Improving a nanobody against a Helicobacter marmotae copper resistance protein

The target is the copper resistance protein of Helicobacter marmotae, possibly a single domain of it.

Target sequence: MCMAFSLSYGFEKVITNKDDFEITLSSPKNFTSGHNSFEVSIKKDHALIKAEGLKVSFIMPEMPGMPKMTENAQLEAKDTKFLGQVSLPHGGTWQIRISFMYQGGEQRARSSIDF

Starting nanobody, numbered sequentially like the target: QVQLVESGGGLVQPGGSLRLSCAASGSISNFIARGWYRQAPGKQRELVAHIFVTGSLRYADSVKGRFTISRDNAKNTVYLQMNSLKPEDTAVYYCNEFRMGSRGSGGYYRPKSGSWGQGTQVTVSS

Modelled complex:
Amino acid sequence: MCMAFSLSYGFEKVITNKDDFEITLSSPKNFTSGHNSFEVSIKKDHALIKAEGLKVSFIMPEMPGMPKMTENAQLEAKDTKFLGQVSLPHGGTWQIRISFMYQGGEQRARSSIDF
Amino acid sequence: QVQLVESGGGLVQPGGSLRLSCAASGSISNFIARGWYRQAPGKQRELVAHIFVTGSLRYADSVKGRFTISRDNAKNTVYLQMNSLKPEDTAVYYCNEFRMGSRGSGGYYRPKSGSWGQGTQVTVSS
């Protein structure tokens, strides 16, 4: 008996910004403290697009006794997708800030991740 | 609950060194960071250094290159090695820690600070 099982992503988050760009962040593993690898893809009008200058930042807001922390992902473009890597010093709710250029205009998106 | 005890303060001349210890008792579940803070007379308490569960380190700009935070997990103790001490390092030094708290108002998991102890005095004077 042969059964094919689809692999499920450990983490996937789809974000639609105010200009209807659809940004997907995904990874086969849930995020943890330490090193994380993930993939970014961007759609406009249901089609994958080539974005320029993609930046993805993970932010822990400041609180008394713990200053704001910003961890910028290292990104490598691969065709119409991006491979990202980021090291996070601890868990919690991290804010995600995304920016990129498309056809000369800047696009932004916000999200968060719990781990 | 974790209780933290600071020790190792004292009087030292400029250019001297001291090593502070922060010993913890009790369980350290949900641990995310332990840090050193200081408060000089008439000033607000400020972060000196953090060591995170991942081993990542953070230092205040004023102490980078002079202070080193480290830990000994077997002794459940965090240290602050202070070299090249200056009169402006004079302060009461406190240890504190952050743990992952419950999901709070608004659904966020945020670091939660522990209680402050009495601290240990460091005095740098000629």

Every structure and binding outcome here is computed from models of the complex, and none is measured.

1. The first mutant combines M100L and S113L in CDR3. M100 rests against target G92, while S113 has no lasting contact. Predicted affinity falls, so the starting design remains the running best. L100 reaches target G91 and G92, and L113 grazes target P64 and G65. However, binder Y109 loses its main-chain pairing with target T93 and its contact with target D114, and binder R110 leaves target P61. That loosening of CDR3 probably outweighs the gains.

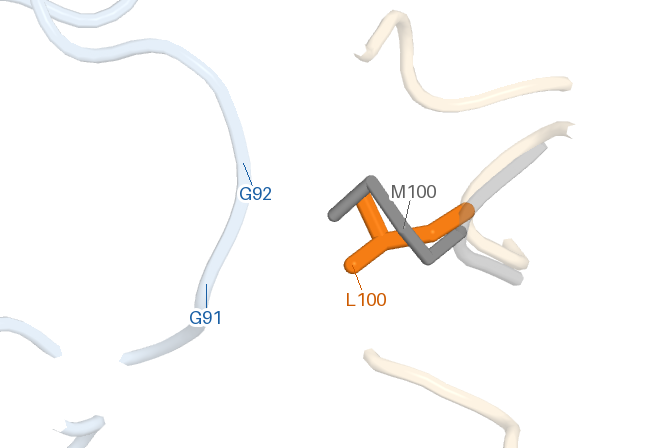
M100L beside target G91 and G92, with the old side chain gray, the new one orange and target residues blue. The close-ups each come from a single predicted structure, whose polar contacts are dashed; the description keeps to bonds found in a majority of the models.

2. M100L now comes with S56Y in CDR2, where the serine only brushes target P89. Predicted affinity is higher, and both substitutions carry forward. Y56 lies against target P89, and L100 again covers target G91 and G92, this time with no losses elsewhere. Aromatic rings pack well against proline, and leucine can cover the backbone that glycines leave exposed, so either could contribute.

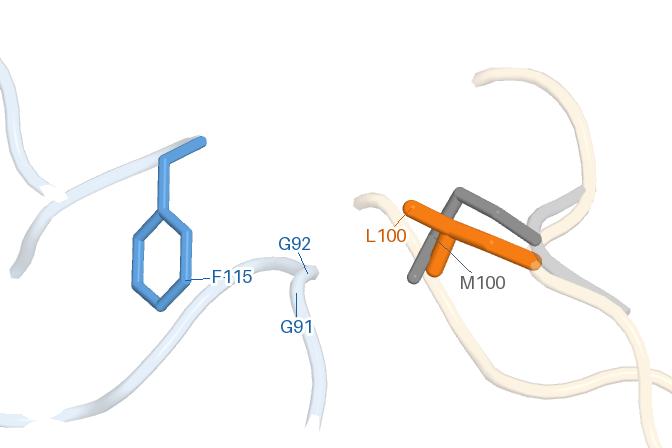
M100L with target G91, G92 and F115.

3. Y108N, Y109R and R110V rewrite a stretch of CDR3. Y108 touches target T93 and R110 touches target M63, while Y109 contacts target G92 and D114 and hydrogen-bonds through its backbone to target T93. Predicted affinity rises, making this the running best. R109 keeps the backbone bonds and adds a salt bridge to target D114. N108 and V110 retain their predecessors' partners, and binder P111 gains target H90. The charge pair is a plausible cause, though it is not tested alone.

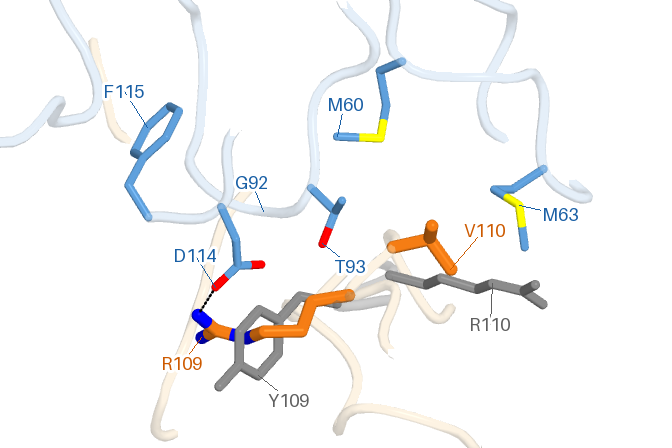
Y109R and R110V with target M60, M63, T93 and D114.

4. S29F, G101V and K112W replace three residues with no persistent target contact. The mutant has higher predicted affinity, and all three are kept. Only W112 reaches the target, settling against its M63 and P64. Covering that nonpolar patch with a large ring may explain the gain, which comes even though binder R103 loses its salt bridge to target D114.

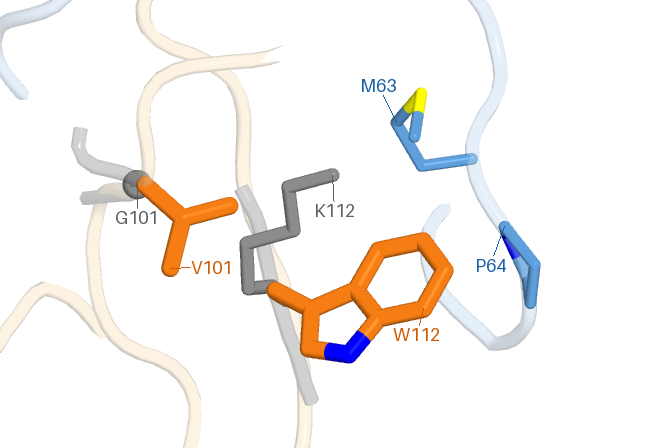
K112W and G101V, with target M63 and P64.

5. Next come I28S and F29S in CDR1 and L57T in CDR2, none at a position that engages the target. Predicted affinity is essentially unchanged, and the running best stays. The new residues also remain out of contact, which suggests that F29 contributes little to the previous gain.

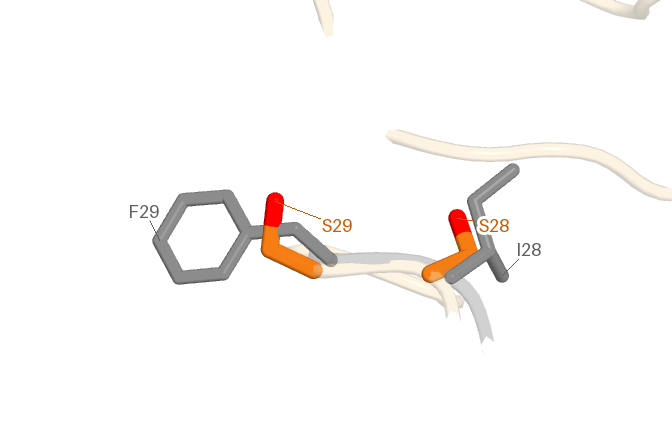
I28S and F29S, with no target residue near enough to draw.

6. This mutant carries H50Y, T54M and W112M. H50 touches target M66 and hydrogen-bonds to the backbone of target G65. T54 contacts target S33 and P89, bonding to the latter's backbone, and W112 covers target M63 and P64. Predicted affinity falls sharply, and nothing is kept. Y50 retains only target M66, M54 retains only target S33, and M112 disengages. Binder R58 also loses its bond to the backbone of target P67. Lost hydrogen bonds and lost tryptophan packing probably share the blame.

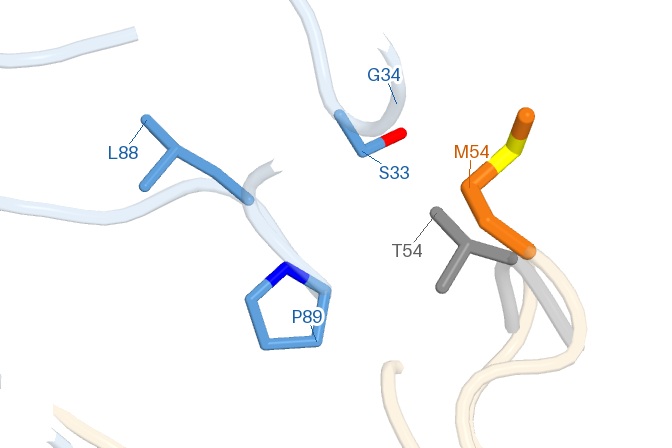
T54M among target S33, G34, L88 and P89.

7. F29S and L100M restore two starting residues, alongside V110F. F29 is out of contact, L100 covers target G91 and G92, and V110 meets target M63. Predicted affinity is lower, so the running best holds. Both interface positions actually add partners: M100 gains target H90, and F110 gains target P61. The contacts do not explain the decline.

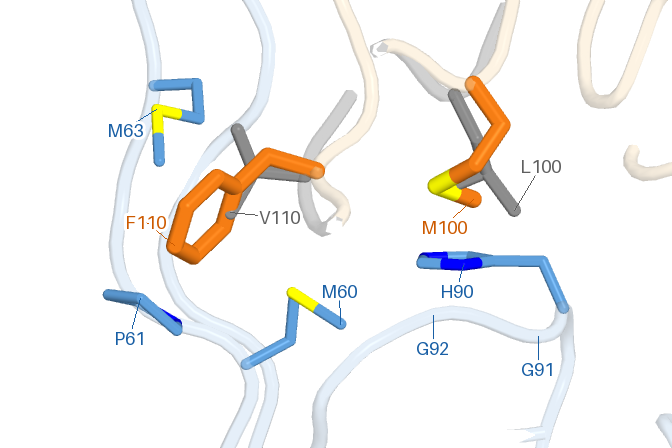
L100M and V110F with target P61, M63, H90, G91 and G92.

8. F52L and V53A are combined with R109K. F52 nestles among target M66, M69, P89 and H90, and V53 skims target P89. R109 contacts target G92, bonds to target T93 and the backbone of target F115, and pairs with target D114. Predicted affinity is far lower, and the mutant is dropped. The binder cannot be placed reliably, so there are no new contacts to read. Leucine may underfill the phenylalanine's site, and lysine may not reproduce arginine's spread of hydrogen bonds.

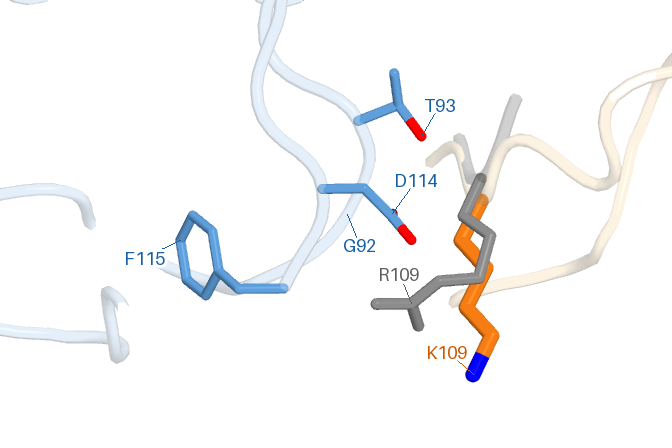
R109K with target G92, T93, D114 and F115.

9. A33T joins F52N and R109K. A33 lightly touches target M66, and F52 and R109 have the contacts just described. Predicted affinity falls steeply, leaving the running best in place. Again the model gives no trustworthy binding arrangement. A small polar asparagine seems poorly suited to the largely nonpolar site, but both this mutant and the last change F52 and R109 together, so their effects cannot be separated.

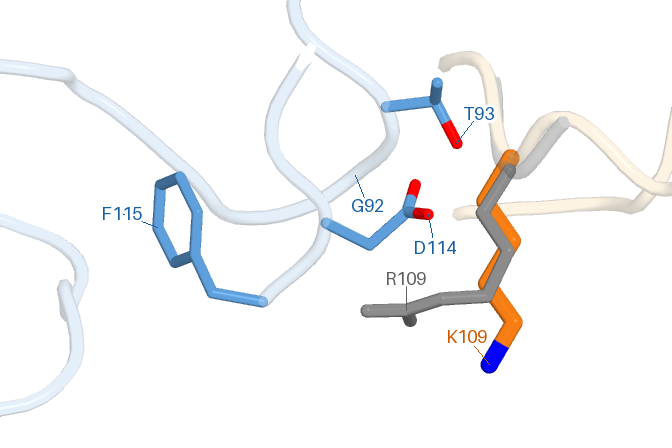
R109K in this mutant, with target G92, T93, D114 and F115.

10. The substitutions here are T54P, F98A and P111T. T54 holds target S33 and P89, F98 lies against target G65 and M66, and P111 meets target M60, M66 and H90. Predicted affinity is much lower, and none is retained. The binder docks differently, with P54 out of contact, A98 against target M63 and T111 just grazing target P61. Proline cannot donate a hydrogen bond as threonine does, and the other changes remove rings next to target M66, so several anchors probably fail together.

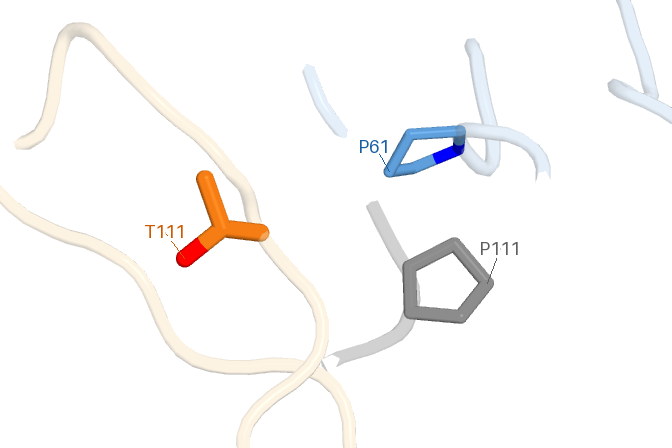
P111T near target P61, with the old binder overlaid on the new pose.

11. F31R in CDR1 and S102P in CDR3 alter residues that have no stable partner on the target. Predicted affinity falls, and the running best stands. Neither new residue makes contact, but others shift. Binder R103 regains its salt bridge to target D114 and touches target F115, V110 gains target M60, and W112 leaves target M63 and P64. Proline may reshape CDR3 at the expense of the tryptophan's packing.

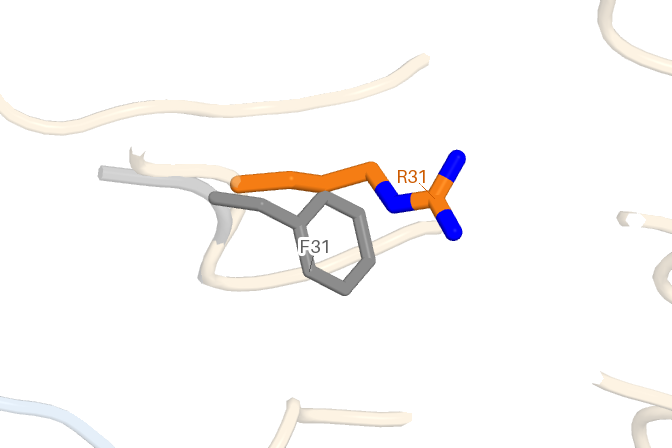
F31R, with no target residue close enough to show.

12. N108P, R109L and V110I revisit CDR3, where N108 touches target T93, R109 pairs with target D114 and V110 meets target M63. The result is lower predicted affinity, so these are set aside. P108 and I110 keep the same partners. L109 preserves the backbone bonds to target T93 but loses the salt bridge and the bond to target F115. Binder P111 also leaves target H90, and W112 leaves target M63 and P64. Either the missing arginine interactions or the lost packing could be responsible.

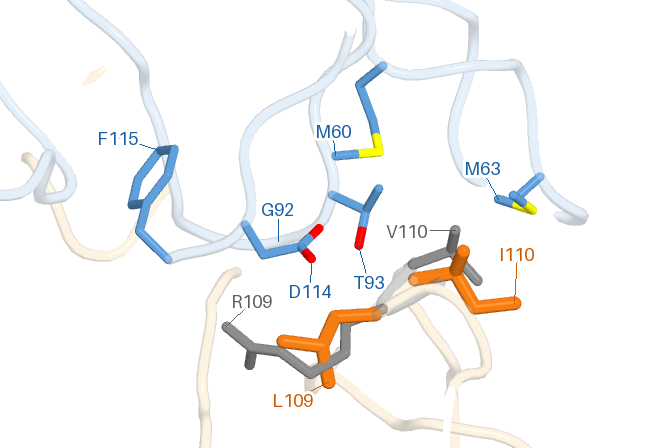
R109L and V110I with target M63, T93, D114 and F115.

13. V53E, F98I and S113L are made together. V53 skims target P89, F98 contacts target G65 and M66, and S113 is free. Predicted affinity rises, and this becomes the running best. I98 keeps target M66, L113 covers target G65 and M66, and binder R58 gains target M69. E53 only brushes target S33, P89, H90 and G91. Since S113L is also in the first mutant, its value may depend on context: a smaller residue at binder position 98 could give the leucine room.

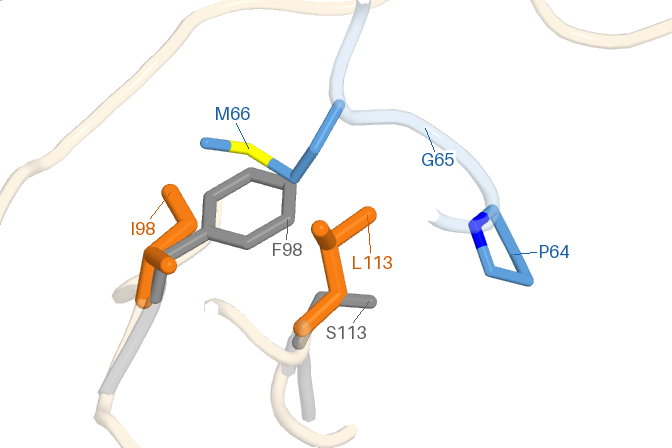
F98I and S113L with target P64, G65 and M66.

14. E53A is paired with N108I. E53 has only those glancing contacts, and N108 rests against target T93. Predicted affinity stays about level, and neither is adopted. A53 is out of contact, I108 still meets target T93, and binder Y56 gains a hydrogen bond to target E71. Both positions appear tolerant, which points toward I98 and L113 as the source of the previous gain.

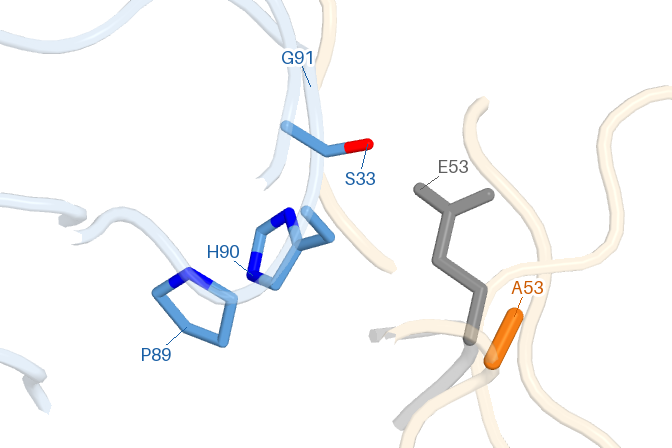
E53A with target S33, P89, H90 and G91.

15. L100A and L113F shrink one leucine and enlarge another. L100 covers target G91 and G92, and L113 covers target G65 and M66. Predicted affinity falls a long way, so both leucines stay. A100 no longer reaches the target, F113 trades target M66 for P64, and binder P111 loses target H90. Binder E53 gains target H90 and a bond to the backbone of target G91, but these apparently cannot replace the lost nonpolar packing.

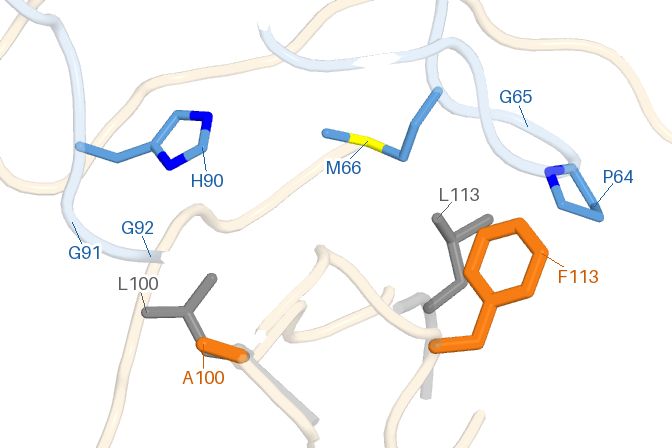
L113F and L100A with target P64, G65, M66, H90, G91 and G92.

The best design overall is mutant 13, with a confidently modelled interface and far higher predicted affinity than the start. It carries S29F, V53E, S56Y, F98I, M100L, G101V, Y108N, Y109R, R110V, K112W and S113L.

Final sequence: QVQLVESGGGLVQPGGSLRLSCAASGSIFNFIARGWYRQAPGKQRELVAHIFETGYLRYADSVKGRFTISRDNAKNTVYLQMNSLKPEDTAVYYCNEIRLVSRGSGGNRVPWLGSWGQGTQVTVSS

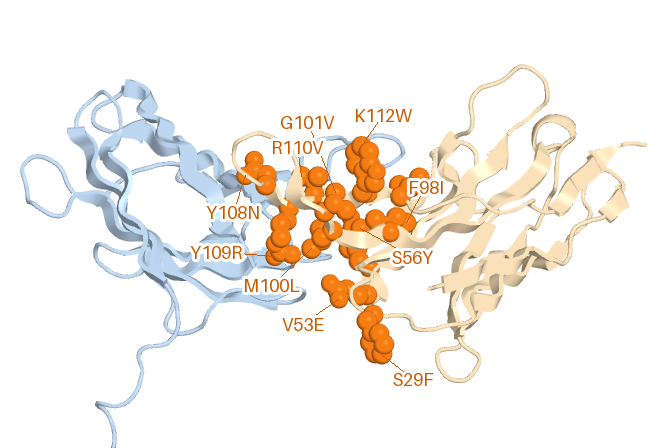
The final complex, with the target pale blue, the binder pale orange and side chains that differ from the start as orange spheres.

The predictions favor a binder that covers two target loops with well-fitted nonpolar side chains, although each position's role is inferred from combined substitutions. The target's methionine-rich loop, M63 to P67, takes binder I98, V110, P111, W112 and L113. Its P89 to G92 loop takes aromatic rings at binder positions 52 and 56 and leucine at 100, with F52 bridging both loops.

The favored polar anchors are binder Y37, T54 and R58 bonding to the target backbone, plus an arginine at 109 that pairs with target D114 while its main chain bonds to target T93. Binder positions 28, 29, 53, 57 and 108 look permissive. The predictions disfavor combinations that shrink binder F52 or L100, replace T54, R109 or P111, or pull W112 off the target, even when new contacts appear elsewhere.